# A nanobody against a DUF2267 protein, replacement by replacement

Let's begin with a tyrosine. It sits in a helix of our target, a DUF2267 domain-containing protein from Nostocales, and the starting nanobody rests its CDR3 loop against it.

Here is the target: MQYEEFITHVQSLALSDSRVEAERATRATLETIQERIPAEEVQALAEQLPGEIRNYLETSQGQPGQIFNLQEFINRTSQKENIEPTTAAIHVRAVFAVLQNAVVPEKFASFHAYFSHDYEELFTSASSSEVST

And here is the starting binder: EVQLVESGGGLVQAGGSLRLSCAASGFTSSDRSTTWYRQAPGKEREWVAAIYPSGSTSYADSVKGRFTISRDNSKNTVYLQMNSLKPEDTAVYYCNVIELPEDETPRKYWGQGTQVTVSS

Backbone model:
């Protein structure tokens, strides 16, 4: 998946008519991810992403490996975007959904495993059919 | 203390079935992702399947349609149902969990593994 396709999908899922907003949402969410997971997992995720998207992870200056809940994740992303938390929540969901399609299943599963139960709304829509497999 | 114990391995003919168990203690299994890996002699560890807190699942392409991962919360146990087994499924199977302590770095926990041998 190339940079332009990644941003187009984020824009579509965020229901935004601004490409600049989708780019800001992508950057802010990935910078918050860089803070939330261990440095070695940041590197593994970055290797799966196109160059400009990868740069958001690799150039982020935050302290990696911090454990915080979904509300704090959204609050940090909101601050990085300078936008309301309710809108940031929409952006975070969009970026996580695009990441799931941009990253091979094994690497996305490894990434997913670093998130506590409260994050599950970001990864897939919950349904009883998921537990039957 | 977090512990994972795999069981249910054995010798089976090609086309047969086995059910592996990953019994968890020291944490609630439904609060974490649980992942199955396998390692054949002389090969690198290979990802097989994962079950997430929501109950959603993912599978490696080599096992899709043959393997099913599930969880029984009353027994704090994750299962791997393996059907239509092939000789290339021969490996030691491990389950893995990541512990997420608020005041410490995440920790990876592995079971000791259970041997699966599929004869042709």
């Amino acid at each position: 998946m190339q940079y332009e396709e990644f941003i187009t999908h984020v824009q579509s899922l965020a229901l935004s008519d601004s490409r600049v907003e989708a780019e800001r949402a992508t950057r802010a969410t990935l910078e918050t991810i860089q803070e939330r997971i261990p440095a070695e997992e940041v590197q593994a995720l970055a290797e799966q992403l196109p160059g400009e998207i990868r740069n958001y992870l690799e150039t982020s200056q935050g302290q990696p490996g911090q454990i915080f809940n979904l509300q704090e994740f959204i609050n940090r992303t909101s601050q990085k975007e300078n936008i309301e938390p309710t809108t940031a929540a929409i952006h975070v969901r969009a970026v996580f959904a695009v990441l799931q399609n941009a990253v091979v299943p094994e690497k996305f599963a490894s990434f997913h495993a670093y998130f506590s139960h409260d994050y599950e709304e970001l990864f897939t829509s919950a349904s009883s059919s998921e537990v039957s497999t | 203390e977090v512990q994972l114990v795999e069981s249910g391995g054995g010798l089976v003919q090609a086309g047969g079935s086995l059910r592996l168990s990953c019994a968890a203690s020291g944490f609630t299994s439904s609060d974490r992702s649980t992942t199955w890996y396998r390692q054949a002699p002389g090969k690198e560890r290979e990802w097989v399947a994962a079950i997430y807190p929501s109950g959603s699942t993912s599978y490696a392409d080599s096992v899709k349609g043959r393997f099913t991962i599930s969880r029984d919360n009353s027994k704090n146990t994750v299962y791997l149902q393996m059907n239509s087994l092939k000789p290339e499924d021969t490996a030691v199977y491990y389950c893995n969990v990541i512990e997420l302590p608020e005041d410490e770095t995440p920790r990876k926990y592995w079971g000791q593994g259970t041997q699966v041998t599929v004869s042709s």

Every structure and binding outcome here is a computer prediction, with nothing measured at the bench. Numbering runs sequentially along each chain, without an antibody scheme.

That tyrosine is the target's Y114. Nearby, the binder's framework residue W47 lies on the target's P105, E106 and A109, while CDR2 reaches toward the target's E120. Each trial alters the best binder so far, which we'll call the reference.

## Trial 1: S to Y at position 33, P to Y at position 53

The binder's S33, in CDR1, rests on the target's A113, and P53, in CDR2, on its H117 and E120. Benchmarked against the reference, this variant ranks far lower for predicted binding. No reliable pose emerges. Two large rings may overcrowd spaces that held small residues.

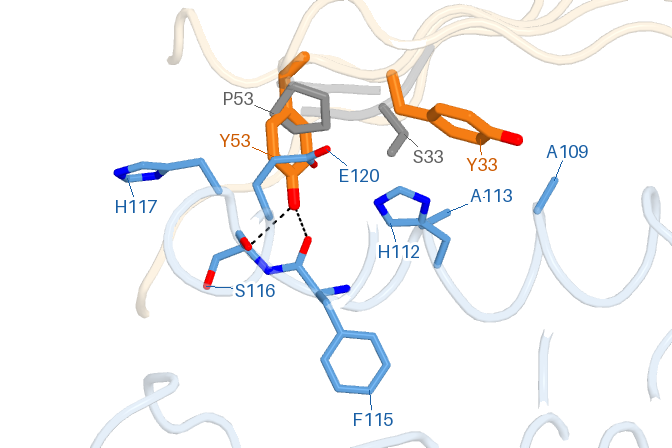
S to Y at position 33 and P to Y at position 53 near A113, H117 and E120, with old side chains gray, new ones orange and target residues blue. The close-ups each come from a single predicted structure, whose polar contacts are dashed; a bond that most other predictions lack is treated as absent in the text.

## Trial 2: P to N at position 53, S to D at position 54, S to T at position 56

In CDR2, P53 meets the target's H117 and E120, S54 hydrogen-bonds to E120, and S56 grazes the target's T124. With these replacements, the binder is expected to bind much less tightly. Its placement becomes uncertain, possibly because aspartate brings negative charge toward a glutamate.

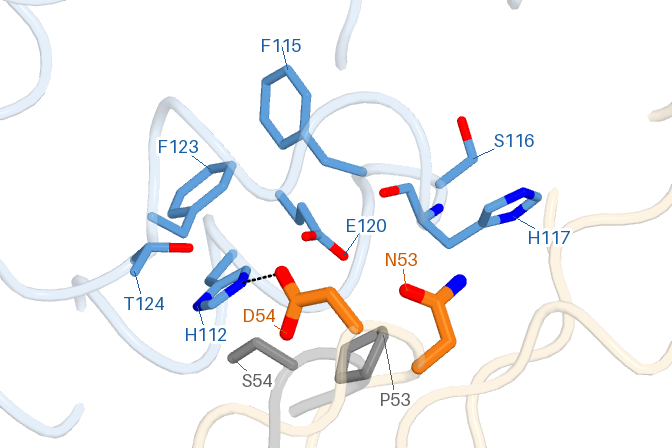
P to N at position 53 and S to D at position 54, near the target's H117 and E120.

## Trial 3: Y to P at position 59, L to G at position 100

The binder's Y59, in CDR2, has no lasting contact, while L100, in CDR3, lies against the target's Y114 and S116. Think of this pair as a large predicted downgrade to binding. We get no trustworthy pose. Glycine removes a hydrophobic side chain and proline may distort the backbone, so either could be responsible.

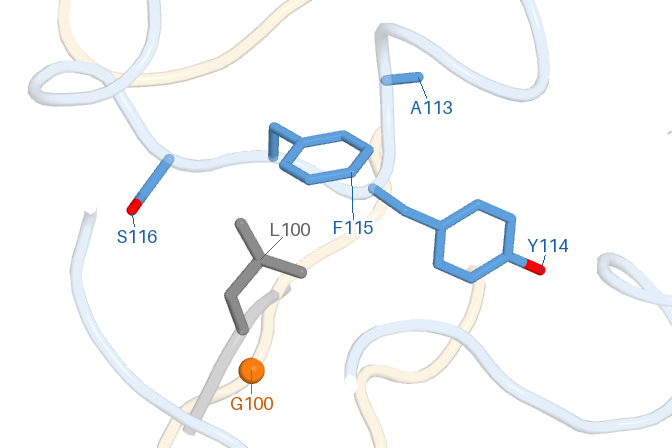
L to G at position 100, near the target's Y114 and S116.

## Trial 4: Y to R at position 52, G to Y at position 55

Both sit in CDR2, where Y52 covers the target's A109 and H112 and G55 makes no regular contact. Against the reference, predicted binding ranks far lower. The binder finds no convincing placement. Arginine may be a poor substitute for a flat ring, or the loop may need its flexible glycine.

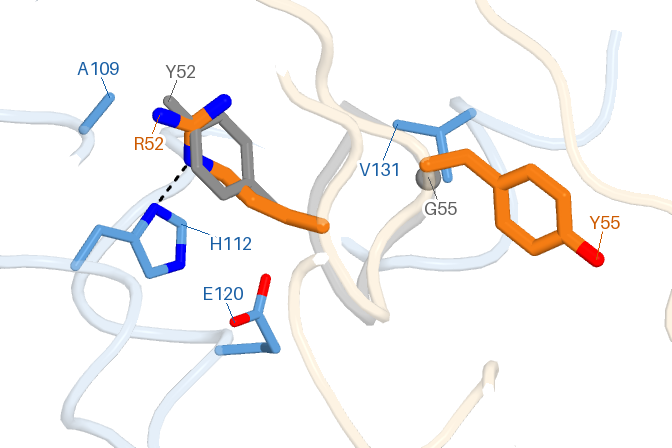
Y to R at position 52 and G to Y at position 55, with the target's A109, H112 and E120.

## Trial 5: S to R at position 33, S to G at position 54, P to N at position 106

The binder's S33 touches the target's A113, S54 bonds to its E120, and P106, in CDR3, nestles against its P38, I67 and Y114. This variant is expected to bind far less tightly. The pose is unresolved, perhaps because all three loops are disturbed together.

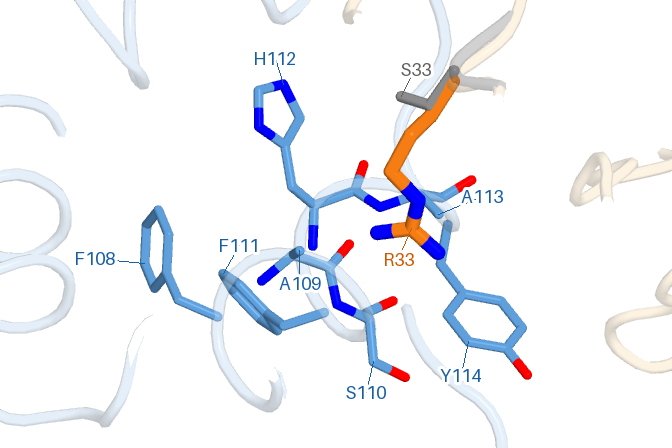
S to R at position 33, overlaid on the reference pose near the target's H112, A113 and Y114.

## Trial 6: D to N at position 31, S to N at position 54, S to E at position 58

In CDR1, D31 brushes the target's H117. In CDR2, S54 bonds to the target's E120 and S58 skims its A109. Think of these as a major downgrade in predicted binding.

The binder's N31 gains a hydrogen bond to the target's H117, its K108 forms a salt bridge with the target's E40, and E58 makes only glancing contact. But N54 touches E120 without hydrogen bonding, a loss that may outweigh the gains.

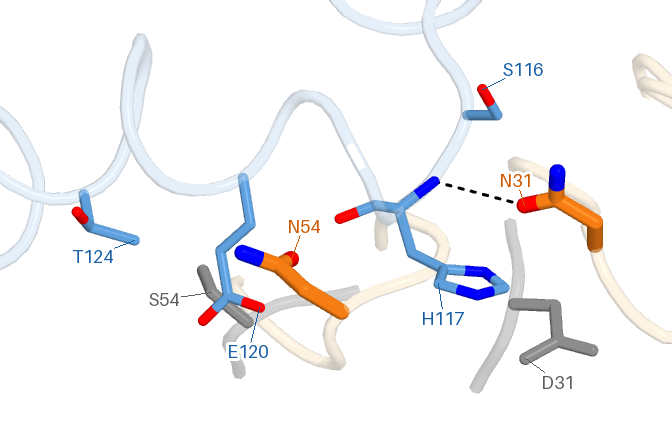
D to N at position 31 and S to N at position 54, near the target's S116, H117 and E120.

## Trial 7: Y to K at position 52, Y to L at position 59, I to V at position 98

The binder's Y52 covers the target's A109 and H112, Y59 has no steady partner, and I98, in CDR3, meets the target's A113 and Y114. The variant ranks far below the reference for predicted binding. No dependable pose appears. Losing the ring at 52 is one suspect among three.

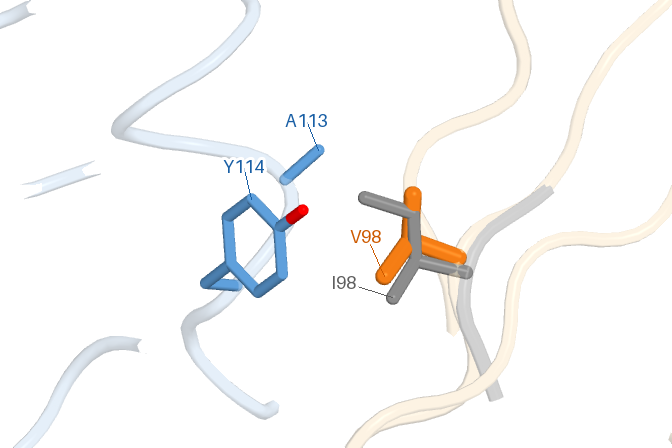
I to V at position 98, overlaid on the reference pose beside the target's A113 and Y114.

## Trial 8: Y to R at position 52, P to D at position 106

The binder's Y52 lies on the target's A109 and H112, and P106 on its P38, I67 and Y114. With this pair, we expect much weaker binding. The binder cannot be placed with confidence. Both replacements bring charge to largely nonpolar contacts, which is probably costly.

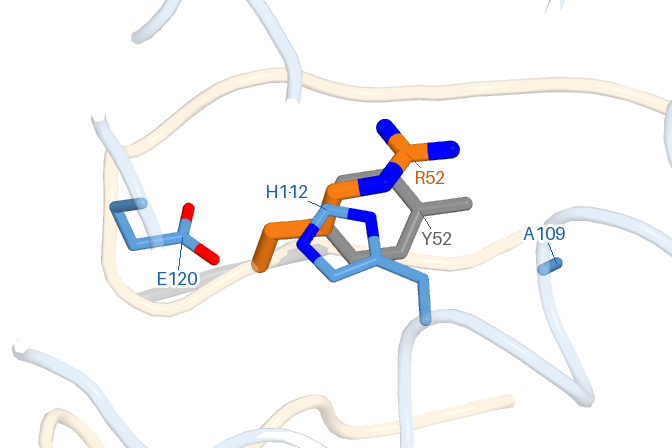
Y to R at position 52, overlaid on the reference pose near the target's A109 and H112.

## Trial 9: T to I at position 105, P to A at position 106

In CDR3, T105 has no stable contact, while P106 meets the target's P38, I67 and Y114. Think of this pair as a predicted upgrade to binding. It becomes the reference.

The binder's A106 keeps only the target's Y114, I105 brushes its I67, and the binder's L100 now packs against I67 too. Releasing the proline may let the loop settle differently, though isoleucine could also contribute.

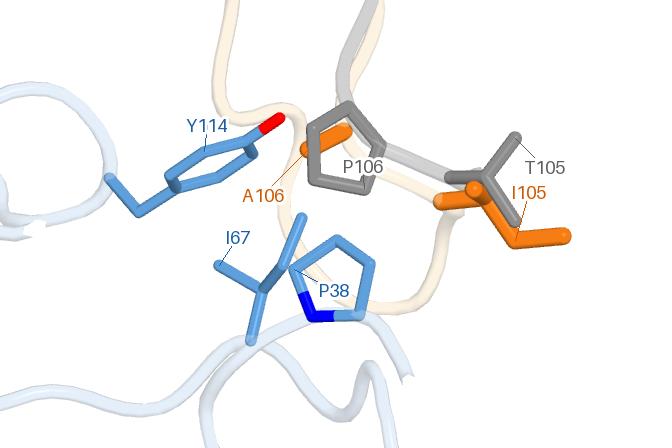
T to I at position 105 and P to A at position 106, with the target's P38, I67 and Y114.

## Trial 10: A to V at position 50, L to F at position 100, P to V at position 101

CDR2's A50 grazes the target's A109. In CDR3, L100 sits against the target's I67, Y114, F115 and S116, and P101 just reaches I67. Compared with the reference, predicted binding ranks far lower.

The binder's V50 presses on A109, F100 keeps leucine's partners, and V101 loses contact. Elsewhere, the binder's S54 loses its hydrogen bonds to the target's E120, suggesting that added bulk unsettles the wider interface.

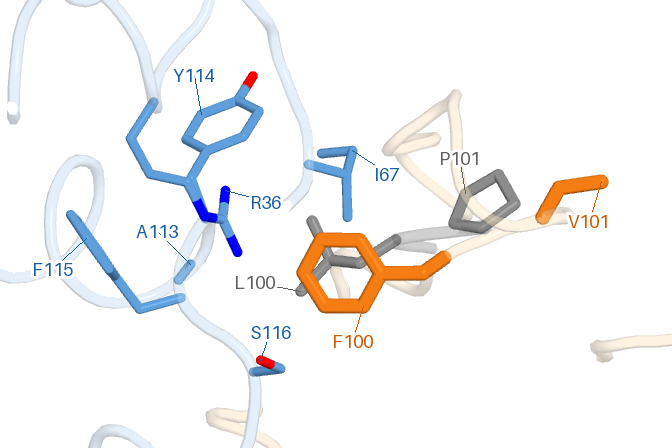
L to F at position 100 and P to V at position 101, near the target's I67, Y114 and F115.

## Trial 11: Y to F at position 52, I to Y at position 98, L to G at position 100

The binder's Y52 covers the target's A109 and H112, I98 meets its A113 and Y114, and L100 spans its I67 and Y114 through S116. This variant is expected to bind far less tightly.

The binder shifts. Its F52 retains tyrosine's contacts and Y98 hydrogen-bonds to the backbone of the target's G65, but G100 merely skims I67. The missing leucine and the larger ring at 98 are both plausible causes.

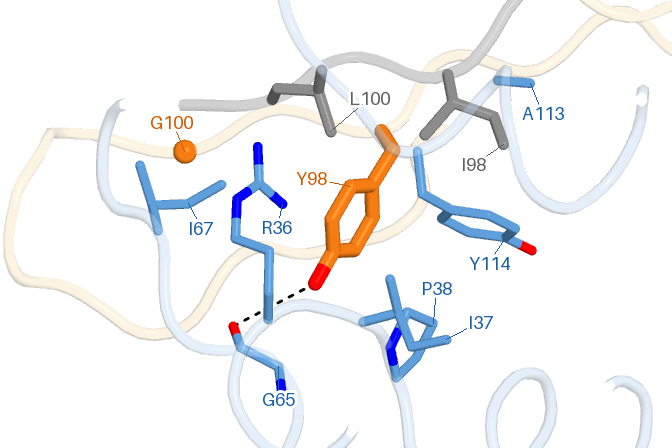
I to Y at position 98 and L to G at position 100, with the target's P38, G65, I67 and Y114.

## Trial 12: T to I at position 28, P to A at position 101, D to G at position 103

CDR1's T28 has no regular contact, and CDR3's P101 and D103 lightly touch the target's I67. Think of these as an upgrade in predicted binding, and we carry all three forward.

The binder's I28 still has no partner and A101 still only brushes I67, but G103 forms a backbone-to-backbone hydrogen bond with I67. A more flexible loop may permit that pairing, though no replacement is tested alone.

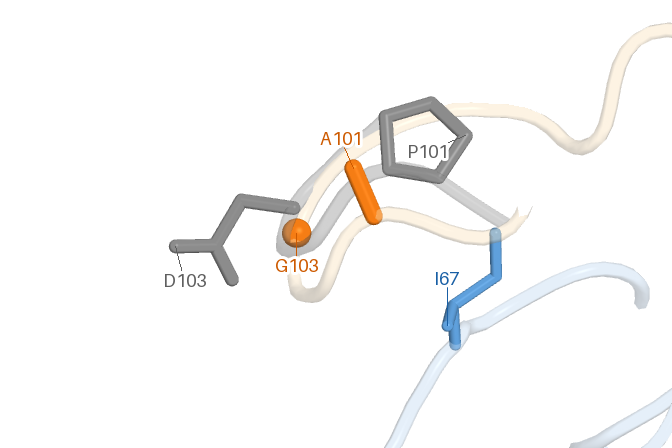
P to A at position 101 and D to G at position 103, beside the target's I67.

## Trial 13: S to T at position 54, L to I at position 100, E to K at position 102

The binder's S54 bonds to the target's E120, L100 spans its I67 and Y114 through S116, and CDR3's E102 skims its I67 through N69. Predicted binding ranks far below the reference.

The pose moves. The binder's T54 touches E120 without hydrogen bonds, I100 keeps only I67, and K102 has no steady partner. Threonine and isoleucine both branch close to the backbone, which may spoil the fit.

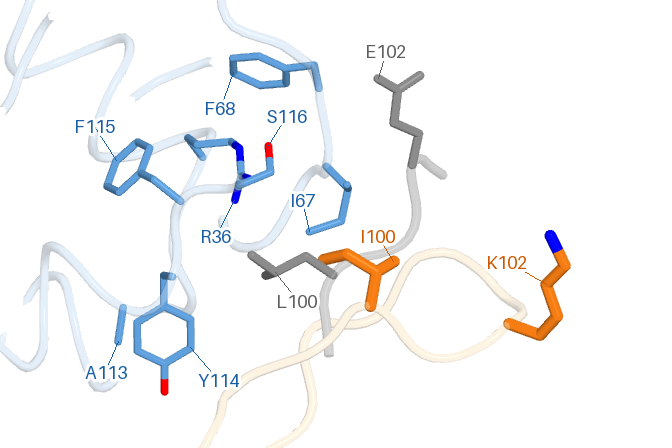
L to I at position 100 and E to K at position 102, near the target's I67, F68 and Y114.

## Trial 14: Y to D at position 52, S to T at position 58

In CDR2, Y52 covers the target's A109 and H112, while S58 grazes A109. With these replacements, expected binding is much weaker. No credible pose remains. Short, charged aspartate probably cannot cover the surface that the ring did.

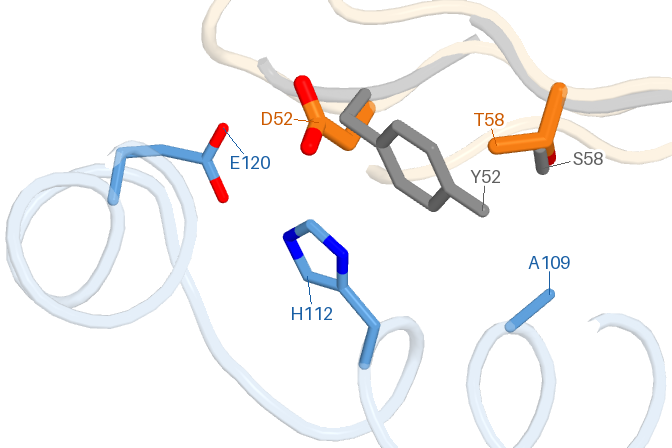
Y to D at position 52 and S to T at position 58, overlaid on the reference pose near the target's A109, H112 and E120.

## Trial 15: R to Y at position 32, I to V at position 98

CDR1's R32 just reaches the target's S116, and CDR3's I98 meets its A113 and Y114. Think of this pair as a predicted upgrade. It is our new reference.

The binder's Y32 has no lasting contact, and V98 keeps only Y114. Meanwhile, the binder's D31 gains a hydrogen bond to the target's H117 and S33 one to the backbone of A113, although S54 loses its backbone bond to the target's E120. CDR1 may be seating more closely. Valine also appeared in trial 7, so its companions evidently matter.

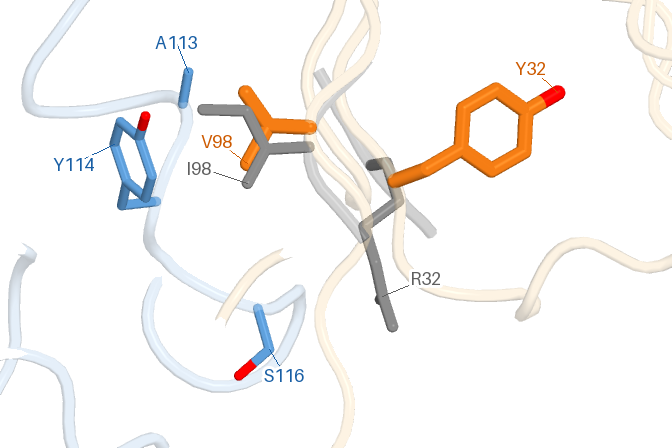
R to Y at position 32 and I to V at position 98, with the target's A113, Y114 and S116.

## Trial 16: S to G at position 56, I to A at position 105

The binder's S56 now hydrogen-bonds to the target's E120, and I105 brushes its G65 and I67. The variant ranks about equally for predicted binding, so the reference stays. G56 loses the bond, while A105 keeps the light contacts. Neither old side chain seems essential.

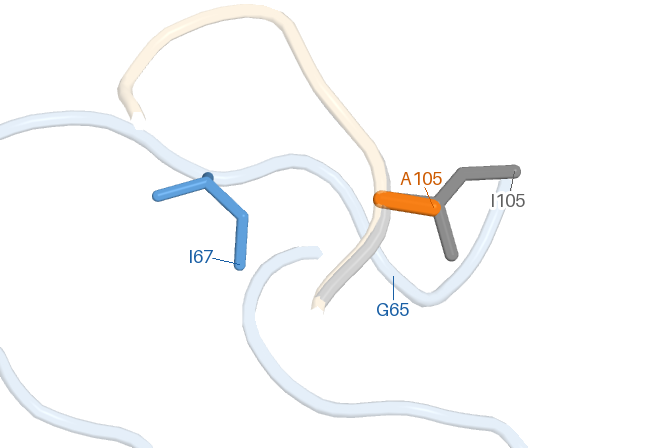
I to A at position 105, near the target's G65 and I67.

## Trial 17: Y to D at position 52, P to E at position 53

In CDR2, Y52 covers the target's A109, H112 and A113, and P53 rests on its S116 and H117. With this pair, the binder is expected to bind far less tightly.

The pose shifts, and both new residues hydrogen-bond to the target's H117, while the binder's D31 loses its own bond there. The binder's D52 also approaches the target's E120. Lost ring packing and charge repulsion likely outweigh the new bonds.

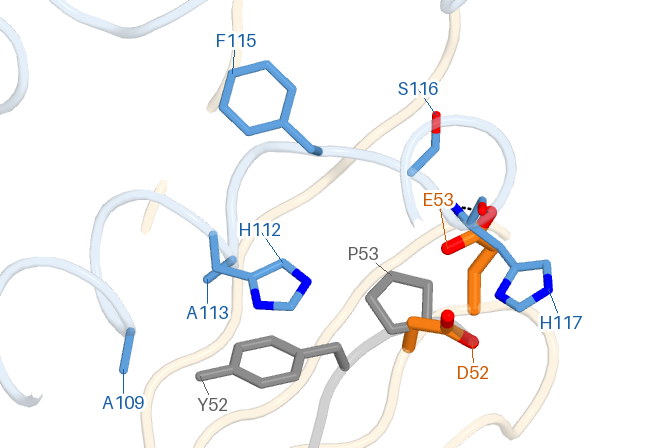
Y to D at position 52 and P to E at position 53, near the target's A109, H112 and H117.

## Trial 18: S to R at position 58, A to M at position 101

The binder's S58 now has no steady contact, and A101 grazes the target's I67. Think of these as roughly neutral for predicted binding, and we keep the reference.

The binder's R58 lies on the target's F108 and A109 and hydrogen-bonds to H112, while M101 still only grazes I67. The binder's W47 and Y52 each lose a packing contact, so gains and losses may cancel.

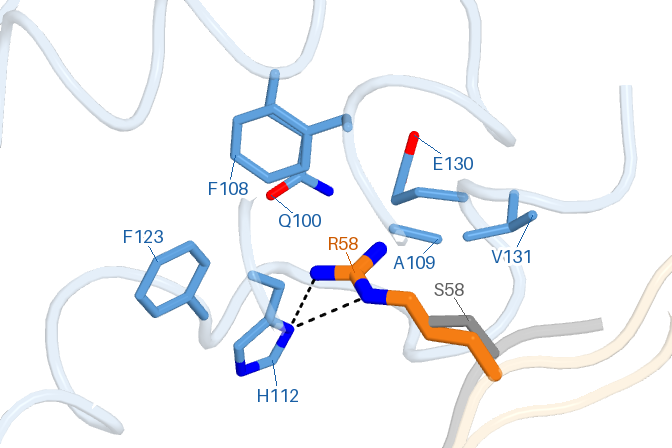
S to R at position 58, near the target's F108, A109 and H112.

## What this target asks of a binder

The best design comes from trial 15 and includes the replacements from trials 9 and 12. It ranks far above the start for predicted binding, with a confidently modelled interface.

Here is its sequence: EVQLVESGGGLVQAGGSLRLSCAASGFISSDYSTTWYRQAPGKEREWVAAIYPSGSTSYADSVKGRFTISRDNSKNTVYLQMNSLKPEDTAVYYCNVVELAEGEIARKYWGQGTQVTVSS

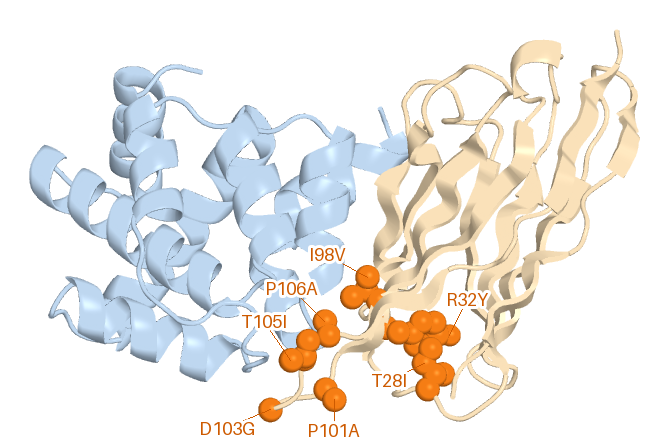
The final complex, with the target pale blue, the binder pale orange and side chains that differ from the start as orange spheres.

Since replacements always came in groups, our lessons about single positions are inferences. Around the target's Y114 and I67, the predictions favor modest hydrophobic side chains in CDR3: V98, L100 and A106, with G103 pairing backbones with I67. Over the target's helix from P105 to A113, they favor keeping the binder's aromatic W47 and Y52.

Polar contacts complete the interface. The binder's D31 bonds to the target's H117, a small S33 to the backbone of A113, and S54 to E120, with the binder's P53 resting on H117. Binder positions 56, 58, 101 and 105 appear more forgiving.

The predictions disfavor bulk at binder position 33, charge at 52, acids facing the target's E120, and giving up the binder's S54 or L100. Above all, they favor small adjustments that preserve the existing fit over new contacts that displace it.